Mutating a minibinder against a GNAT family N-acetyltransferase

The target, a GNAT family N-acetyltransferase from Methylobacteriaceae: MTDPTPAMVSFEQALKAGYIKPRRCELDPELYAHYDEPHGVERWAFVRLDGTTVTAFVNAMPAEPVDGHGCLQLGCAVPAPFRRRGLATSTLKAAIAELRHRFGRSGIGIFYVEGIVNVENVASRRASERAISANPVEVTDRLSGLPALQYLLKVETSAPG

The starting binder, 68 residues long: MSREEWAEDLLRRFKELLSELSKEFPEEREEFKKILENVKKLIEEEKLQHAEFIYMYLKMEYGDRRRR

A model of the two together, with the target as the first chain:
């Protein structure tokens, strides 16, 4: 995954300053969502909060469509004090579930989510395997030019799970 | 789907969606016109993934408002 840590820090700063008011998600009461265009790039942010402290951060950003369906690239960051508690996996799963719920209700029957994770980032690979797909494909990350794994999930909004 | 087919499909979907939203939320009609022009520029610049994201966002956001 692209490292979303700078985006997480910027989000937290805006939250503490009162510039953004994330809304509680419908499926997970401990998850909050916010749409914005930081630096002109569209994103959904899905965060876990302790007051104004971000304890887990997932962003969903534009990605190349798959099989004629929209695709969202997911990134995840967890601040050092909150790591090793399963928050990356649980927050990714909760964000995907919320997106599935809201897109399905809005008439989008199929979309994809992907994670692009550097091969050396073991923690992100484990979280992506658990939350997105156990069968990644080797790719070259377009932004860094480095070897990466693409985790890809087809999400059908009308099916269980 | 070729990128040309994807671009044509996106523009068609946007025109349909924004026409529908303009009828349901007439007070936002000017904003929808601005969104359509922005999307046309994105498509012209071959930034199709950004246009697709905006389409999905609008479906979600205004789907929520209709549901209330």
């Amino acid at each position: 995954m692209t490292d979303p840590t700078p985006a997480m820090v910027s989000f937290e700063q805006a939250l503490k300053a009162g510039y953004i008011k994330p809304r509680r998600c419908e499926l997970d009461p401990e998850l909050y969502a916010h749409y914005d265009e930081p630096h002109g790039v569209e994103r959904w942010a899905f965060v876990r909060l302790d007051g104004t402290t971000v304890t887990a951060f997932v962003n969903a950003m534009p990605a190349e469509p798959v099989d004629g369906h929209g695709c969202l690239q997911l990134g995840c960051a967890v601040p050092a004090p909150f790591r090793r508690r399963g928050l990356a996996t649980s927050t990714l799963k909760a964000a995907i579930a919320e997106l599935r719920h809201r897109f399905g209700r809005s008439g989008i029957g199929i979309f994809y989510v992907e994670g692009i994770v550097n091969v050396e980032n073991v923690a992100s690979r484990r979280a992506s395997e658990r939350a997105i797909s156990a069968n990644p494909v080797e790719v070259t990350d377009r932004l860094s030019g480095l070897p990466a794994l693409q985790y890809l999930l087809k999400v059908e909004t009308s099916a269980p799970g | 789907m070729s990128r040309e087919e994807w671009a044509e499909d996106l523009l068609r979907r946007f025109k349909e969606l924004l026409s529908e939203l303009s009828k349901e939320f007439p007070e936002e009609r000017e904003e929808f016109k601005k969104i359509l022009e922005n999307v046309k520029k994105l498509i012209e610049e071959e930034k199709l993934q950004h246009a697709e994201f905006i389409y999905m966002y609008l479906k979600m956001e205004y789907g929520d408002r209709r549901r209330r």

The site on the target combines strand residues (Tyr35, Trp44, Pro62, Leu72), a helix running through Arg102, Phe103, Arg105 and Ser106, and loops that include Glu42 and the stretch from Ala63 to Gly70. The binder meets it mainly with helix 3, helped by helix 1. Nothing here was assayed: every structure and every effect on binding is a model's prediction.

All mutations are in the binder. Each mutant is made from, and compared with, the best design so far, called the reference.

What does Met60→Ile, in helix 3, do to the starting design?

Prediction: Binding is improved. Both side chains rest against target Trp44, Arg102 and Phe103, so the contacts alone do not explain the gain. The stiffer isoleucine may fill this largely nonpolar patch with less loss of freedom. This mutant becomes the reference.

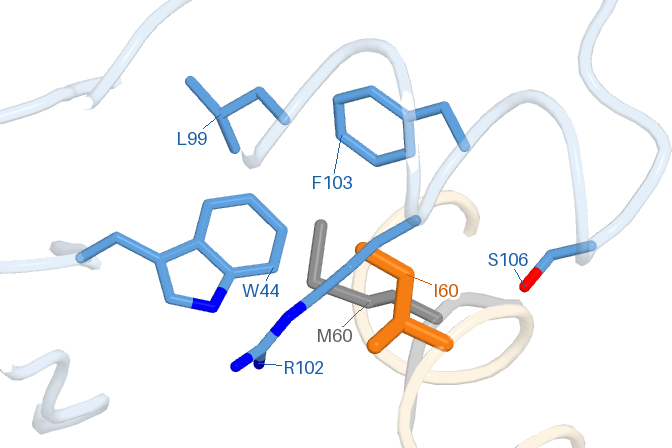
Met60→Ile near target Trp44, Arg102 and Phe103, with the old side chain gray, the new one orange and target residues blue. Only one of the repeated predictions is pictured each time, with dashes for its possible hydrogen bonds; only those that persist from model to model count as bonds in the text.

What follows from Phe53→Trp, also in helix 3?

Prediction: The mutant binds much worse, and no reliable complex emerges. Phe53 is enclosed by target Tyr35, Glu42 to Trp44, Ala60 to Pro62 and Leu72. The larger indole ring probably does not fit this pocket.

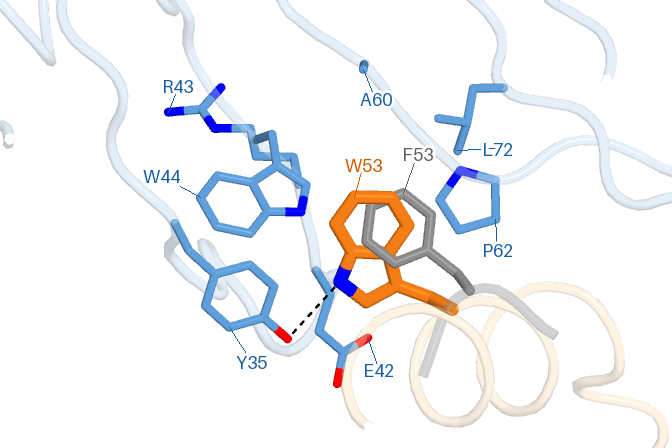
Phe53→Trp among target Tyr35, Trp44, Pro62 and Leu72.

How does Tyr57→Val, one helical turn along, fare?

Prediction: It is highly damaging, leaving the binder's placement uncertain. Tyr57 lies against target Tyr35 and Trp44. Valine may fail because it offers these aromatic residues neither a broad ring nor a polar group.

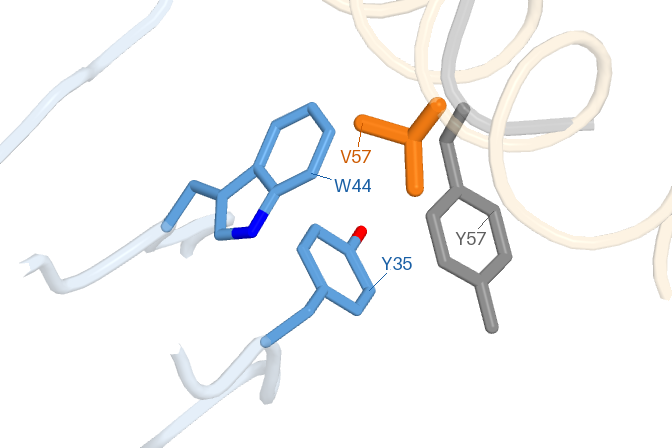
Tyr57→Val beside target Tyr35 and Trp44.

What is the effect of His50→Val, early in helix 3?

Prediction: Binding is sharply reduced, with no dependable pose. His50 hydrogen-bonds to target Glu42 and leans on Pro62. A valine side chain cannot make that bond, which is a likely cause.

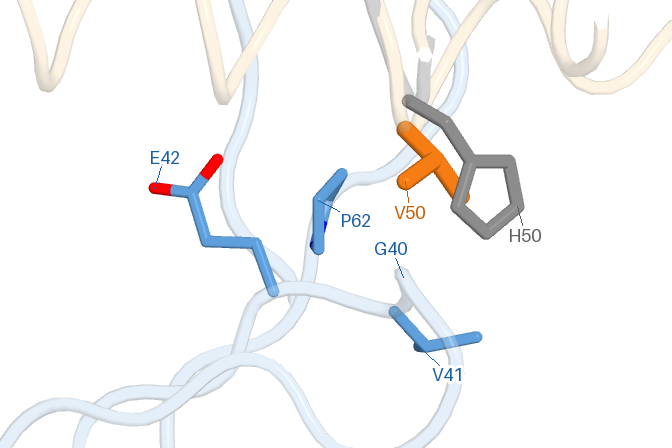
His50→Val near target Glu42 and Pro62.

And His50→Phe?

Prediction: The effect is strongly negative, and the complex is again unresolved. Phenylalanine keeps a flat ring but has no donor for target Glu42, suggesting that ring shape alone is insufficient. His50 stays.

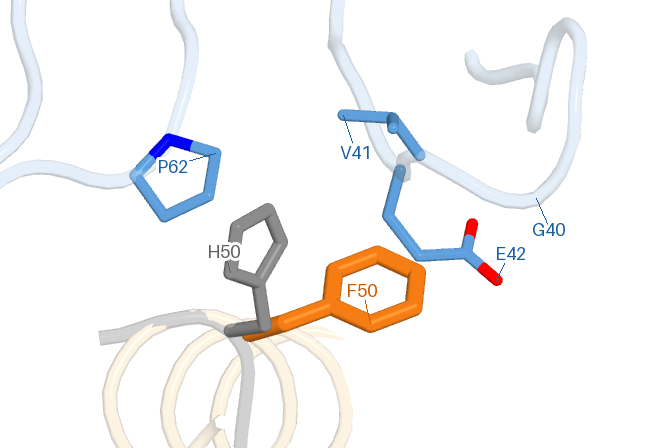
His50→Phe near target Glu42 and Pro62.

What happens when Tyr57→Thr is paired with Gly63→Asp, further along helix 3?

Prediction: Binding is greatly improved. Thr57 keeps the contacts with target Tyr35 and Trp44 and adds a hydrogen bond to Trp44, which the similarly shaped valine could not make. Gly63 had no lasting contact, whereas Asp63 lies against target Arg105 and Ser106 and forms a salt bridge with the arginine. This mutant cannot apportion the credit. Both mutations enter the reference.

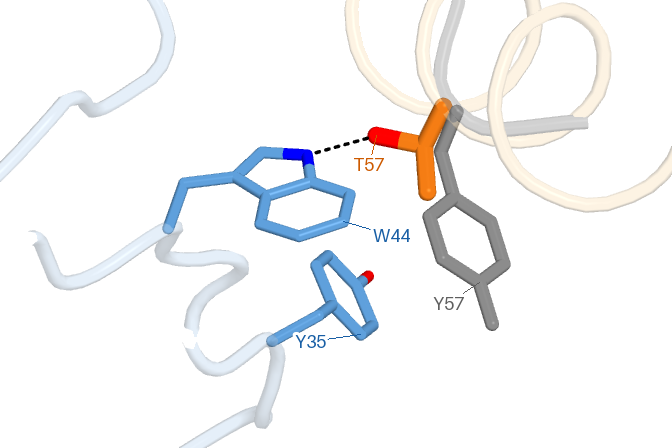
Tyr57→Thr beside target Tyr35 and Trp44.

What about Met1→Leu, at the binder's N-terminus, with Asp63→Leu?

Prediction: The pair strongly destabilizes the complex. Met1 only grazes target Gly68, and Leu1 has no persistent partner. Leu63 gives up the salt bridge and just brushes target Arg105 and Ser106. The lost charge pair seems the likelier cause, though neither mutation is isolated.

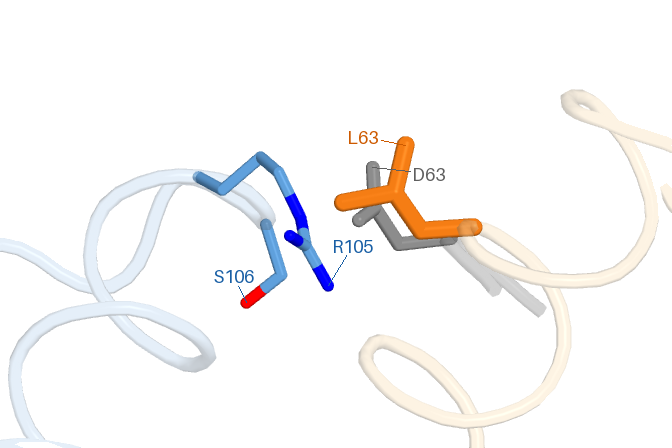
Asp63→Leu near target Arg105 and Ser106.

How does the binder respond to Arg3→Val, in helix 1, plus Phe53→Tyr?

Prediction: It binds far worse and finds no convincing position. Valine cannot keep Arg3's salt bridge to target Glu64, and tyrosine brings a hydroxyl into the close surroundings of Phe53. Either could be responsible.

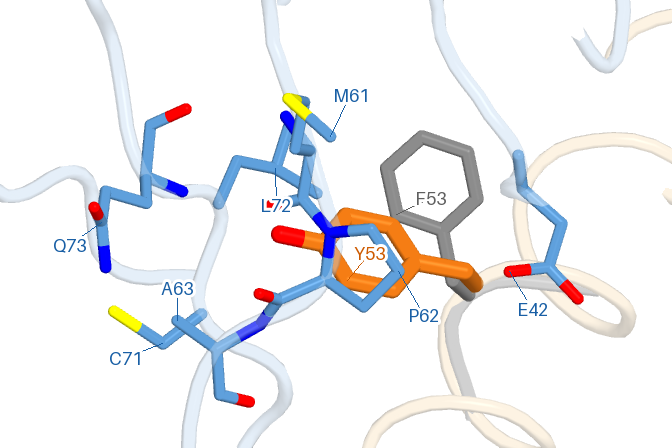
Phe53→Tyr, with the mutant laid onto the earlier design's pose, near target Met61, Pro62 and Leu72.

What comes of Gln49→Tyr, in helix 3, together with Asp63→Gly?

Prediction: The combination is very damaging, and the model gives no trustworthy arrangement. Gln49 sits on target Pro62 and Ala63, where a bulky ring may be hard to accommodate. Glycine also removes the bridge to target Arg105, so the causes are entangled.

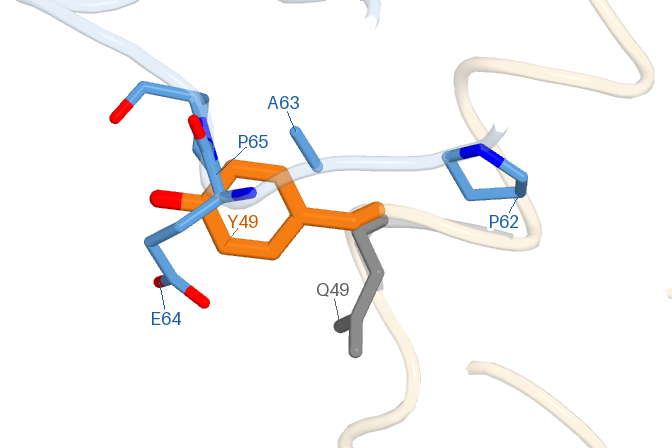
Gln49→Tyr, with the mutant laid onto the earlier design's pose, near target Pro62, Ala63 and Glu64.

What does Glu52→Phe, in helix 3, do?

Prediction: It is advantageous. Glu52 touches only target Gly70, while Phe52 spreads over Pro65, Gly68, His69 and Gly70. Glycines leave the backbone exposed, plausibly making a good bed for a flat ring. Binder Trp6 also gains contact with target Asp67 and Gly68, and binder Leu48 with target Pro65. Phe52 joins the reference.

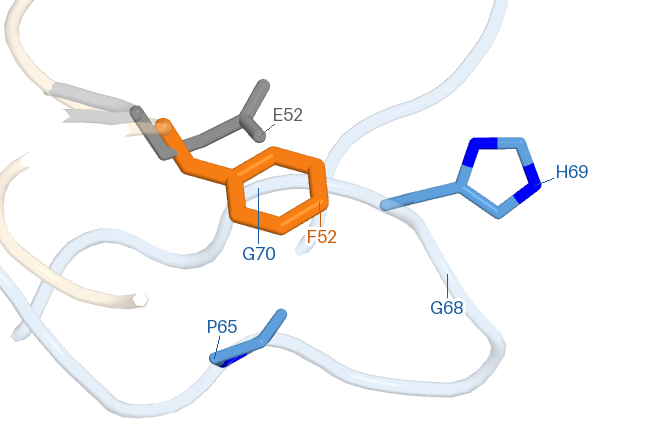
Glu52→Phe beside target Pro65, Gly68, His69 and Gly70.

What is the result of Gln49→Leu with Thr57→Tyr?

Prediction: Binding is much reduced, and the binder shifts. Position 49 keeps target Pro62 but trades Ala63 for Gly70, Cys71, Leu72 and Phe103. Tyr57 touches target Tyr35, as Thr57 does in the reference. Binder Arg3 loses its bridge to target Glu64, and binder Trp6 leaves target Pro65 and Asp67 for Ile108. Since tyrosine at 57 suited the original pose, leucine may drive the move, but that is an inference.

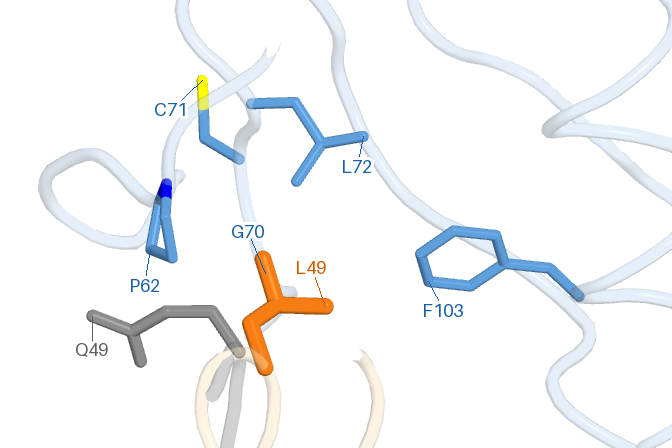
Gln49→Leu, with the old binder laid onto the new pose, near target Pro62, Leu72 and Phe103.

What does Asp63→Gly do alone?

Prediction: The effect is negative. The salt bridge to target Arg105 disappears and glycine scarcely reaches Ser106. A backbone hydrogen bond gained between binder Lys59 and target Ser106 evidently does not compensate. This isolates a contribution from Asp63, probably through its charge and perhaps through a steadier helix.

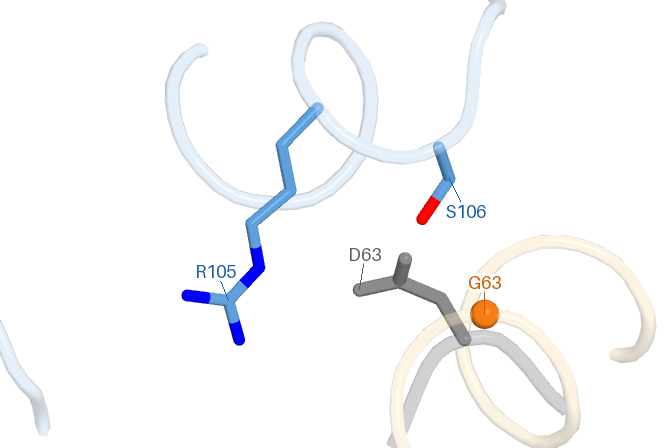
Asp63→Gly near target Arg105 and Ser106.

How do Arg3→Ile and His50→Ser fare together?

Prediction: They severely destabilize the complex, leaving no well-defined pose. Isoleucine cannot pair with target Glu64. Serine is polar but may be too short to reach target Glu42 or cover Pro62 as histidine does. Their separate effects are unknown.

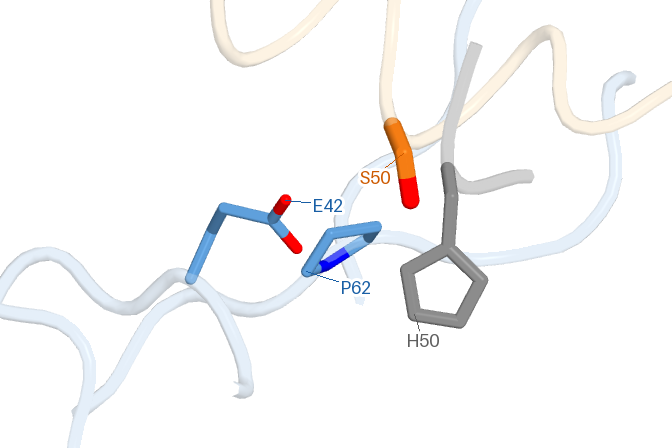
His50→Ser near target Glu42 and Pro62.

What about Met56→Leu, in the middle of helix 3?

Prediction: The mutant binds much worse, in a shifted pose. Met56 touches target Gly70, Phe103, Ile108 and Phe111. Leu56 keeps only Phe103 and meets Trp44, Leu72 and Leu99 instead, while binder Phe52 comes off target Pro65 and Gly68. The slim, flexible methionine probably fits where a branched chain cannot.

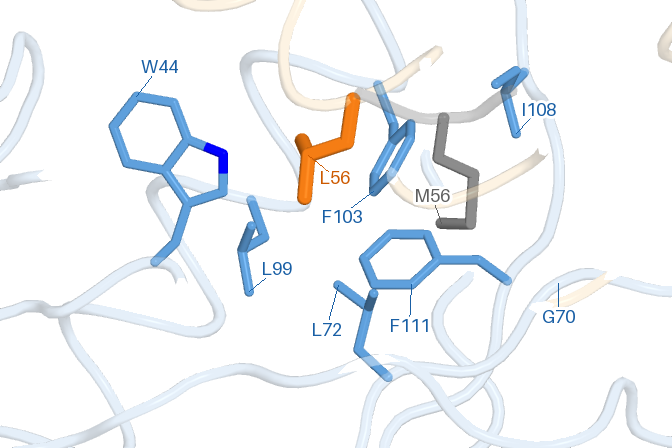
Met56→Leu among target Trp44, Leu72, Phe103, Ile108 and Phe111.

What follows from Asp64→Leu, late in helix 3?

Prediction: Binding is essentially unchanged. Asp64 forms a salt bridge with target Arg105, and Leu64 makes no regular contact. The bridge may be dispensable because binder Asp63 already pairs with that arginine. The reference keeps Asp64.

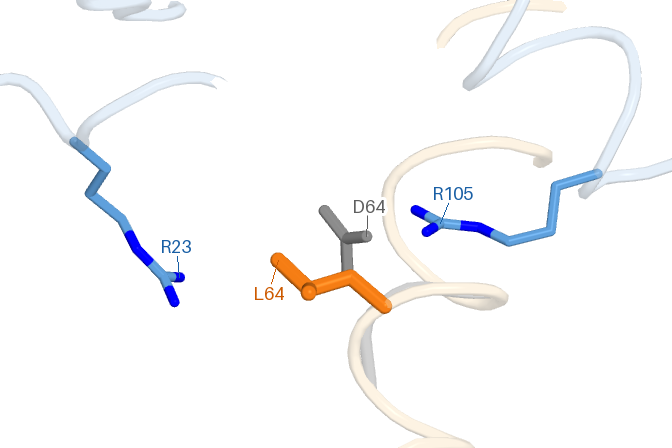
Asp64→Leu near target Arg23 and Arg105.

How does Ile60→Val compare?

Prediction: It is tolerated, with no clear gain or loss. Valine still meets target Trp44, Arg102 and Phe103. Both residues branch at the beta carbon, so that shape may matter more than length. Ile60 is retained.

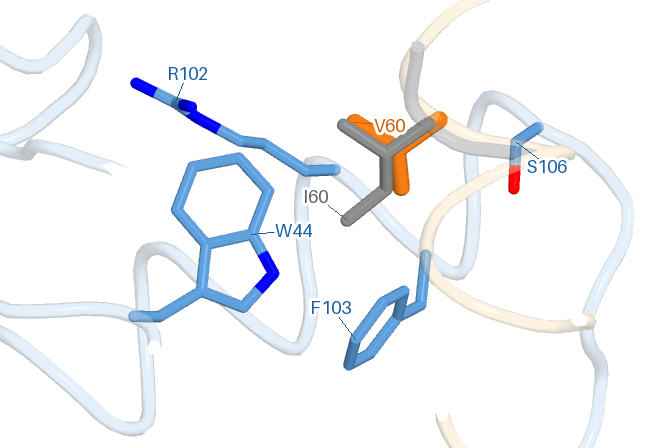
Ile60→Val near target Trp44, Arg102 and Phe103.

What is the effect of Phe52→Leu?

Prediction: Binding is greatly reduced. Leucine keeps target Pro65, His69 and Gly70 but loses Gly68. Binder Leu48 parts from target Pro65, while binder Ile54 gains target Glu42. A flat ring seems to suit the loop better, but these modest changes do not explain so large a drop, especially as glutamate managed here with less contact.

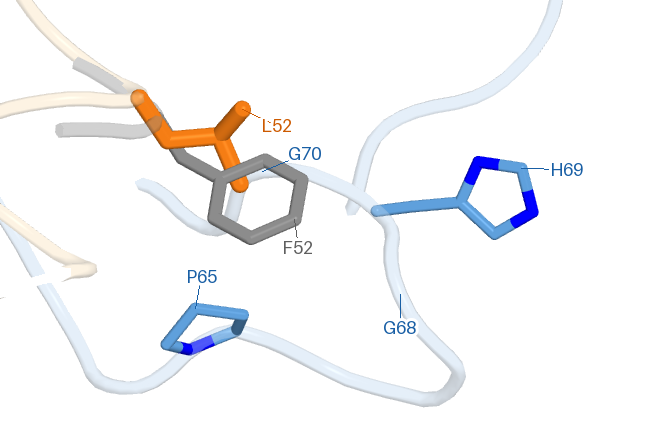
Phe52→Leu beside target Pro65, Gly68, His69 and Gly70.

The best design overall carries Glu52→Phe, Tyr57→Thr, Met60→Ile and Gly63→Asp. It is predicted to bind much better than the start, with a confidently modelled interface.

Its sequence: MSREEWAEDLLRRFKELLSELSKEFPEEREEFKKILENVKKLIEEEKLQHAFFIYMTLKIEYDDRRRR

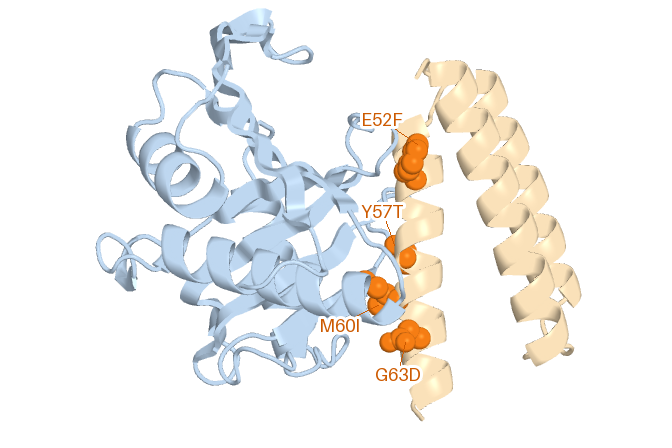
The whole final complex, with the target pale blue, the binder pale orange and the side chains that differ from the start as orange spheres.

The predictions favor a closely fitted nonpolar face on binder helix 3: phenylalanine at 53 in the pocket by target Trp44, Pro62 and Leu72, methionine at 56 against target Phe103, Ile108 and Phe111, and isoleucine or valine at 60. They also favor phenylalanine at 52 over the target's glycine-rich loop. Position 57 accepts threonine or tyrosine beside target Tyr35, although threonine's hydrogen bond to target Trp44 does not persist in the final model.

Around that face, they favor histidine at 50 for target Glu42 and aspartate at 63 for target Arg105, while the charge at 64 appears optional. Binder Arg3 and Gln49 are prudent to keep, though they were changed only in pairs. The predictions argue against tryptophan at 53, leucine at 52 or 56, valine at 57, nonpolar residues at 50, and removing the charge at 63.